# Mutating a minibinder against an HMA domain-containing protein

The target is an HMA domain-containing protein.

Target sequence: MRKLVVIMTFLGLSLSGFAQDKNAKASIEVDGVCMMCKFRIEKAAVKSKGVKSANWNMETHILDLIFDERKTDLTTIKTNIAAVGHDTKDIKATIEAYESVDDCCRYRDEQIVKDHQNGKKKGGH

Starting binder sequence: DEEYSDEEQELIVGEHMARFLEQFEQTDEYKAIQQSKNARKQKRQLREMRRYVRRYRRRKRALQ

Backbone model:
């Protein structure tokens, strides 16, 4: 009798793996300022095996993804994006990766953001 | 074989980059890069985009 409660708890965790979606959809924030950022972000995403679609919106900074959960996950995708120098909310680019970003697209620099979005402010989403 | 091949993912990347390039060529940013005398890194990235699209188009023609 004492062991049944533990088994019930672990069964809940195990069942989440059965519902893997070949076309999972997600929307995540990714920092950037320009179309060249859009290129780097989307390329990093679609180069991950299992990513079928990536669309980063330059105005909202939202990356919309379609991916096969059997092959990849959001953590892997975010890690690939950070590796090319772009921050997500929870995985940040190293200083080395960020500094590889072209000077015109250095989204951590307030002057660069102002130059691209003249008067427009989107508090660092 | 049920595993993704590198070729399958490369075709997805190529299709994406071709669509991106079509959109990008209509933007003010693209035009500014083309007319700038000091956009070496951006022009290099543009050449990389064009290479991806060119490889994709060759591969797509070979499949026809």
């Amino acid at each position: 009798m004492r062991k049944l409660v533990v088994i019930m708890t672990f069964l809940g965790l195990s069942l989440s793996g059965f519902a893997q979606d070949k076309n999972a959809k997600a929307s995540i924030e990714v920092d950037g300022v320009c179309m060249m950022c859009k290129f780097r972000i989307e390329k990093a995403a679609v180069k991950s095996k299992g990513v079928k679609s990536a669309n980063w919106n330059m105005e909202t900074h939202i990356l919309d993804l379609i991916f096969d959960e059997r092959k990849t996950d959001l953590t892997t995708i975010k890690t690939n994006i950070a590796a090319v120098g772009h921050d997500t909310k929870d995985i940040k680019a190293t200083i080395e990766a960020y500094e590889s970003v072209d000077d015109c697209c250095r989204y951590r620099d307030e002057q660069i953001v102002k130059d691209h979005q003249n008067g427009k402010k989107k508090g660092g989403h | 074989d049920e595993e993704y091949s590198d070729e399958e993912q490369e075709l997805i990347v190529g299709e994406h980059m071709a669509r991106f390039l079509e959109q990008f060529e209509q933007t003010d940013e693209y035009k500014a890069i083309q007319q700038s005398k000091n956009a070496r890194k951006q022009k290099r990235q543009l050449r990389e985009m064009r290479r991806y699209v060119r490889r994709y188009r060759r591969r797509k023609r070979a499949l026809q």

All structures and binding outcomes here are computational estimates, and none has been measured.

## Round 1: F20I

According to the prediction, F20I makes the binder worse at holding the target. In the binder's first helix, F20 lies against target M35, K38 and F39. Isoleucine keeps F39 and meets target E42 but loses M35 and K38, probably because it cannot span the surface that an aromatic ring covers. The starting design remains the current lead.

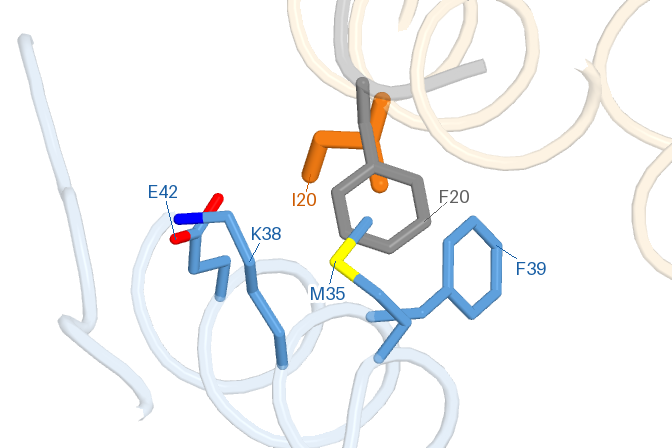
F20I beside target M35, K38, F39 and E42, with the old side chain gray, the new one orange and target residues blue. Only one of the repeated predictions is pictured each time, with dashes for its possible hydrogen bonds; the text goes by what most predictions agree on, which may be fewer bonds.

## Round 2: Q9I

When Q9I is introduced, the predicted complex is weaker. Q9, in the binder's first helix, hydrogen-bonds to the target backbone at V46, S48, G50 and V51. Isoleucine still touches target K49, but its hydrocarbon side chain cannot make those bonds. The binder also shifts, losing contacts that include its D6 salt bridge to K49. Q9 stays.

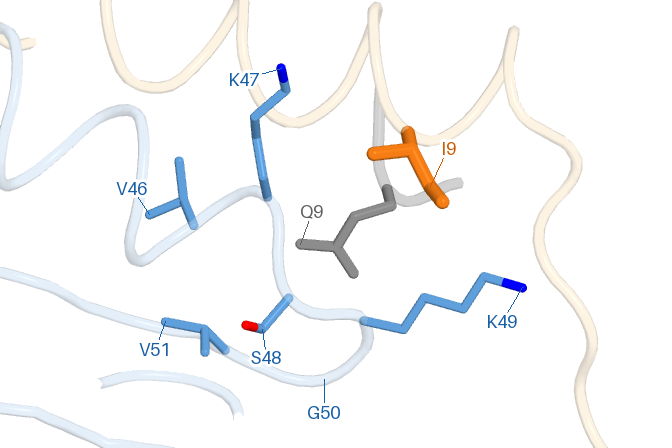
Q9I beside the target stretch from V46 to V51.

## Round 3: F24V

For the F24V variant, the computed strength of binding shrinks. Binder F24, late in the first helix, rests on target M35 and M36, whereas the smaller valine reaches only M35. Binder F20 and I33 also lose their methionine contacts, suggesting that the ring supports a wider hydrophobic cluster. The mutation is dropped.

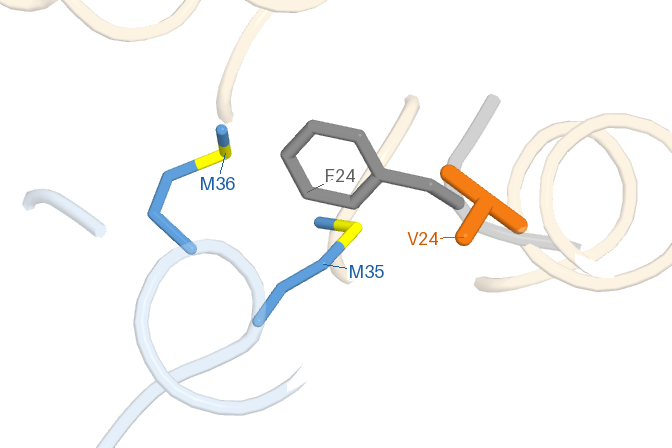
F24V with target M35 and M36.

## Round 4: Q45E

What Q45E does to predicted binding is strengthen it. Q45, in the binder's third helix, sits against target M36. Glutamate, similar in shape, preserves that contact and adds a salt bridge to target R40. This attraction plausibly outweighs the cost of placing a negative charge near target D102. The Q45E design becomes the current lead.

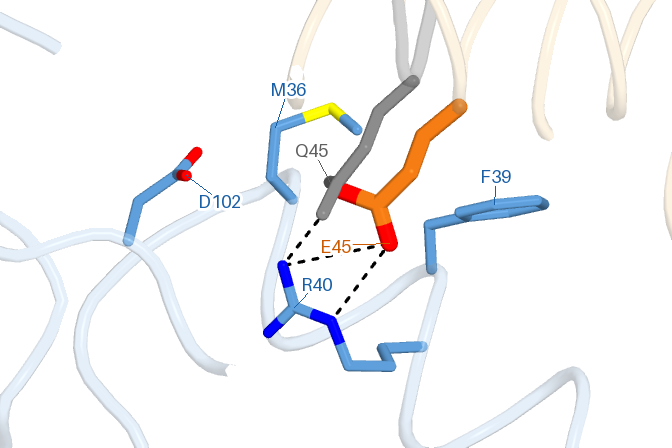
Q45E among target M36, F39, R40 and D102.

## Round 5: Q9H

The model suggests that Q9H leaves affinity far lower than before. Histidine keeps the hydrogen bond to the backbone of target V46 but loses those to S48, G50 and V51. Polarity alone seems insufficient: a rigid ring probably cannot place its bonding groups where glutamine's flexible side chain does. The current lead is unchanged.

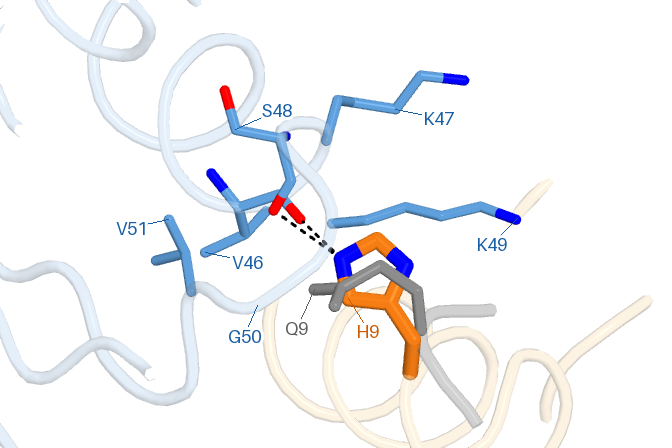
Q9H alongside target residues V46 through V51.

## Round 6: I12F

I12F is predicted to loosen the binder's hold. I12, in its first helix, touches target K52, and phenylalanine reaches target V46 as well. However, nearby binder Q9 loses its hydrogen bonds to target G50 and V51. The bulkier ring may gain its contact at its neighbor's expense, and it is not retained.

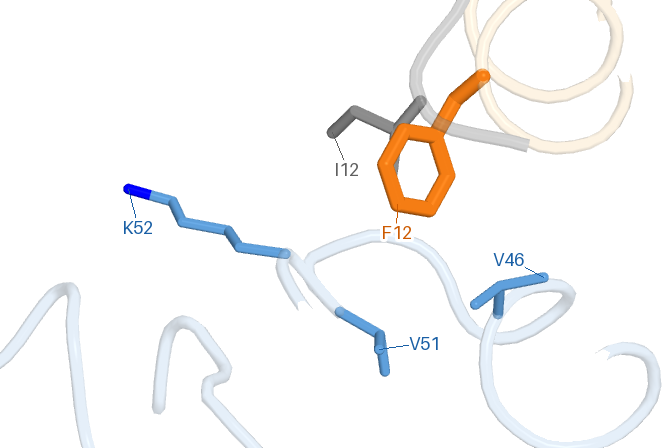
I12F with target V46, V51 and K52.

## Round 7: A32R

With A32R in place, the modelled complex is weaker. A32, in the binder's second helix, only grazes target H125, and arginine finds no lasting partner on the target. The contacts do not explain the decline. The current lead keeps alanine.

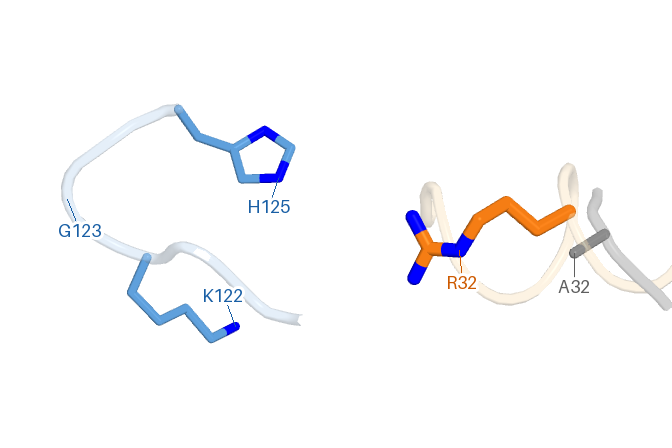
A32R with target K122, G123 and H125.

## Round 8: V13L

For the V13L variant, predicted binding persists at about the same strength. V13, in the binder's first helix, contacts target V46 and K47. Leucine keeps V46 and exchanges K47 for K43, apparently an even trade of one lysine contact for another. V13L is not carried forward.

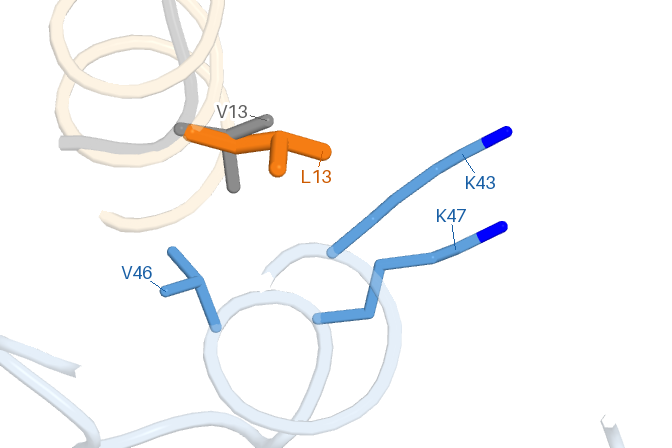
V13L next to target K43, V46 and K47.

## Round 9: S5E

S5E leaves computed binding essentially as it is. S5, in a binder loop before the first helix, makes only glancing contact with target K49 and K71. Glutamate forms a salt bridge with K71, but such a pair may earn little on a loop, where water and flexibility can offset the attraction. Serine stays.

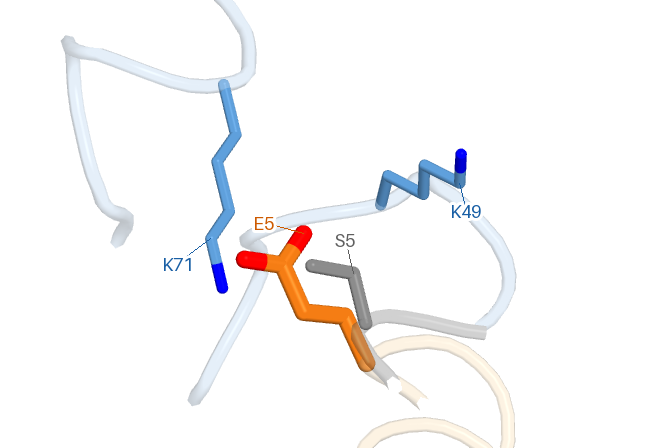
S5E near target K49 and K71.

## Round 10: I33M

The model suggests that I33M lowers affinity. I33, in the binder's second helix, nestles against target M36, which the new methionine scarcely reaches. Binder Q42 picks up contact with M36, but the stiffer, branched isoleucine probably fits this spot better. The current lead keeps I33.

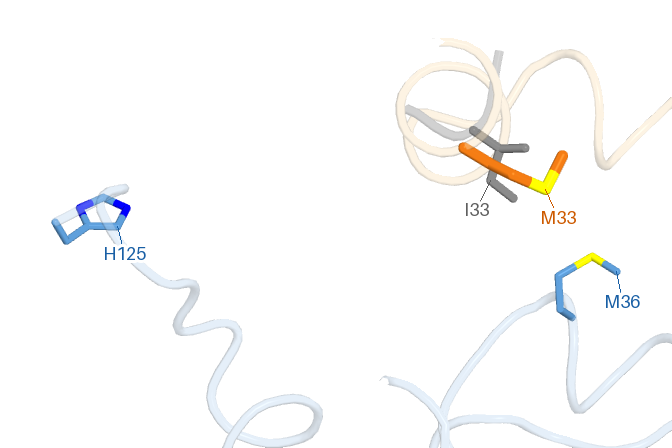
I33M with target M36 and H125.

## Round 11: D6W

According to the prediction, D6W weakens the binder's grip. D6, early in its first helix, forms a salt bridge with target K49. Tryptophan lies against that lysine but offers no opposite charge, and its larger surface appears to be a poor substitute. The mutation is discarded.

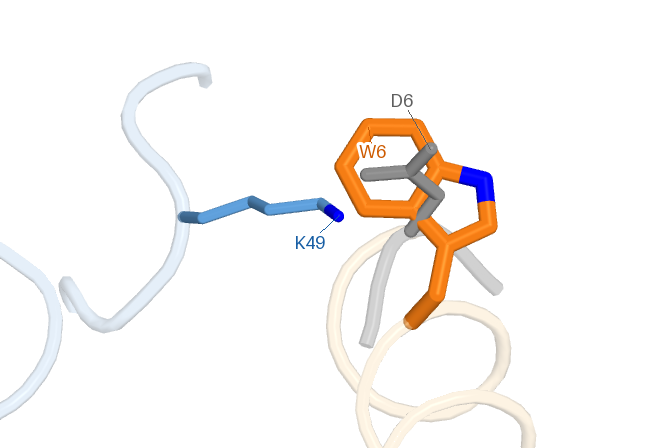
D6W beside target K49.

## Round 12: F20Q

When F20Q is introduced, the complex is predicted to be much weaker. Glutamine keeps target F39 but gives up M35 and K38, and binder E29 loses its hydrogen bond to the backbone of target M36. Together with F20I, this suggests that the site needs both size and hydrophobicity, of which isoleucine at least supplies the second. F20 stays.

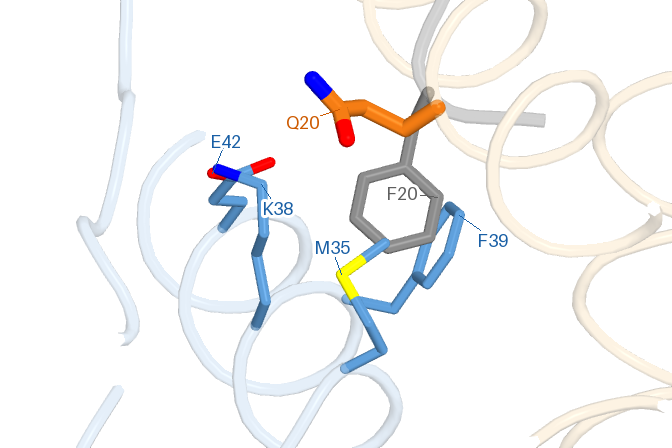
F20Q among target M35, K38, F39 and E42.

## Round 13: E8G

For the E8G variant, expected binding strength falls. In the current lead, E8 reaches from the first helix to form a salt bridge with target K71. Glycine removes that link, and binder I12 loses touch with target K52. Because glycine tends to destabilize helices, the cost could come from lost structure as well as lost charge. E8 is retained.

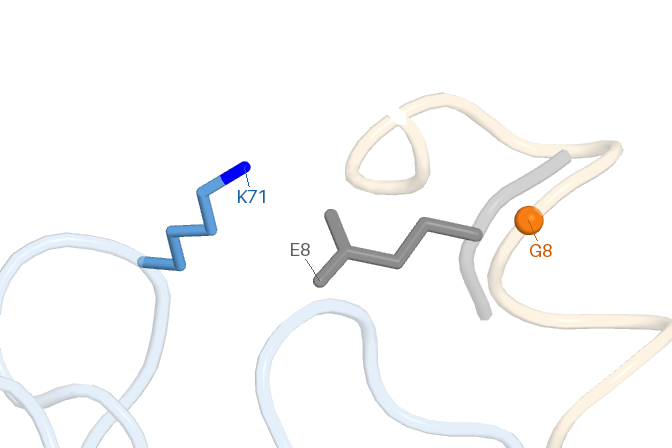
E8G with target K71.

## Round 14: Q9E

What Q9E does to modelled binding is weaken it greatly. Of glutamine's hydrogen bonds to the target backbone, only that to G50 remains. Glutamate gains a salt bridge to target K71 but also approaches the negatively charged target D68. Unlike an amide, its carboxylate cannot donate hydrogen bonds to backbone carbonyls, a likely reason that so similar a shape fares so differently. The current lead stands.

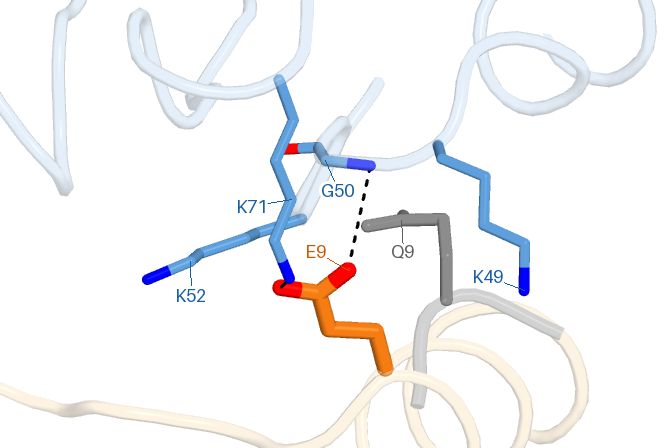
Q9E with target K49, G50, K52 and K71, the old binder superimposed on the new pose.

## Round 15: Q9Y

The model puts affinity far lower with Q9Y. Tyrosine lies along target V46 through K49 and hydrogen-bonds to the backbone of V46 and S48, but the bonds to G50 and V51 disappear. The next turn of the helix also suffers, with binder I12 leaving target K52 and binder V13 leaving target K47. The ring seems too bulky for the arrangement that glutamine supports, and Q9 stays.

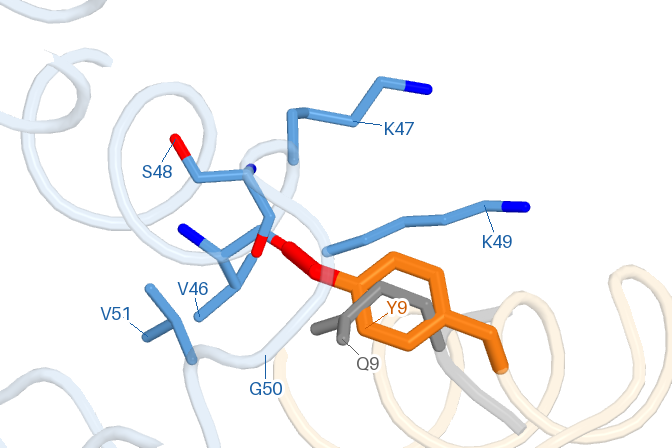
Q9Y along the target segment from V46 to V51.

## Round 16: A18K

According to the prediction, A18K makes the binder better at holding the target. Neither alanine nor lysine at this first-helix position makes sustained contact with the target. Elsewhere, binder T27 meets target M35 and binder E45 settles against target R40, while binder Q9 stops resting on target S48. The effect may be indirect, but the contacts do not establish its cause. A18K joins Q45E in the current lead.

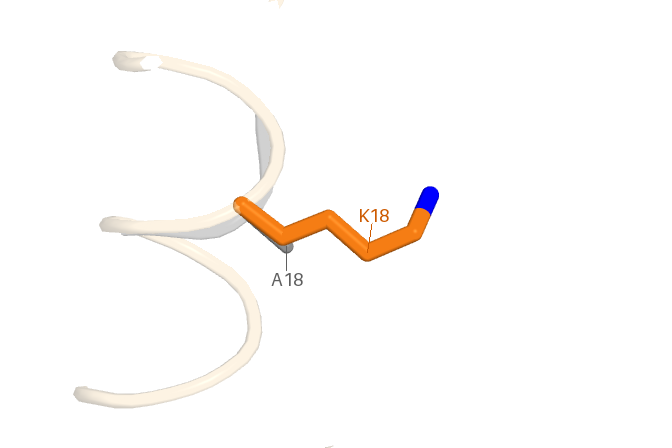
A18K, with no target residue near enough to be drawn.

## Round 17: E45K

When E45K is introduced, the computed complex is far weaker. Binder E45 lies against target M36, F39 and R40 and forms a salt bridge with R40. Lysine keeps only M36, and binder E29 and I33 lose contacts with that methionine. With glutamate ahead of glutamine and lysine well behind glutamate, the charge facing R40 is the likely explanation. E45 stays.

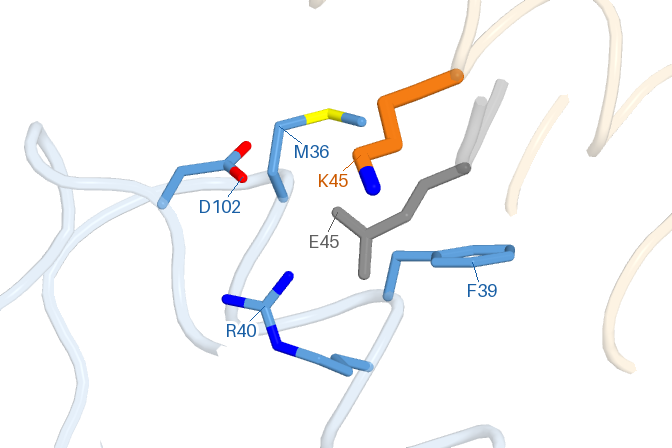
E45K among target M36, F39, R40 and D102.

## The resulting design

The best design overall carries Q45E and A18K. It is predicted to bind far better than the starting design, and its interface is modelled with confidence.

Final binder sequence: DEEYSDEEQELIVGEHMKRFLEQFEQTDEYKAIQQSKNARKQKRELREMRRYVRRYRRRKRALQ

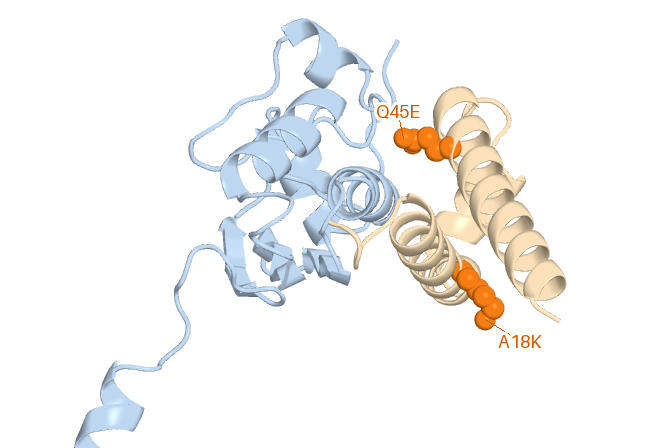
The whole final complex, with the target pale blue, the binder pale orange and the A18K and Q45E side chains as orange spheres.

## What this target wants from a binder

The predictions favor hydrophobic cover over target M35, M36 and F39, with phenylalanine at binder positions 20 and 24 and isoleucine at 33. Binder M17, E29 and M49 also contact this patch, though they are untested. At binder position 9, glutamine beats every alternative tried, probably because its amide suits the target backbone between V46 and V51.

The predictions also favor acidic side chains at binder positions 45, 6 and 8, facing target R40, K49 and K71 respectively, although the evidence at 8 rests on glycine alone. Lysine is preferred to alanine at binder position 18 for unclear reasons, while leucine at 13 and glutamate at 5 make little difference.

The changes to avoid, on these predictions, are replacing binder Q9, shrinking either phenylalanine, making position 20 polar, putting a bulky ring at 12 or arginine at 32, and facing target R40 with a positive charge. An added contact seems worth little if it disturbs the backbone hydrogen bonds or the hydrophobic cluster.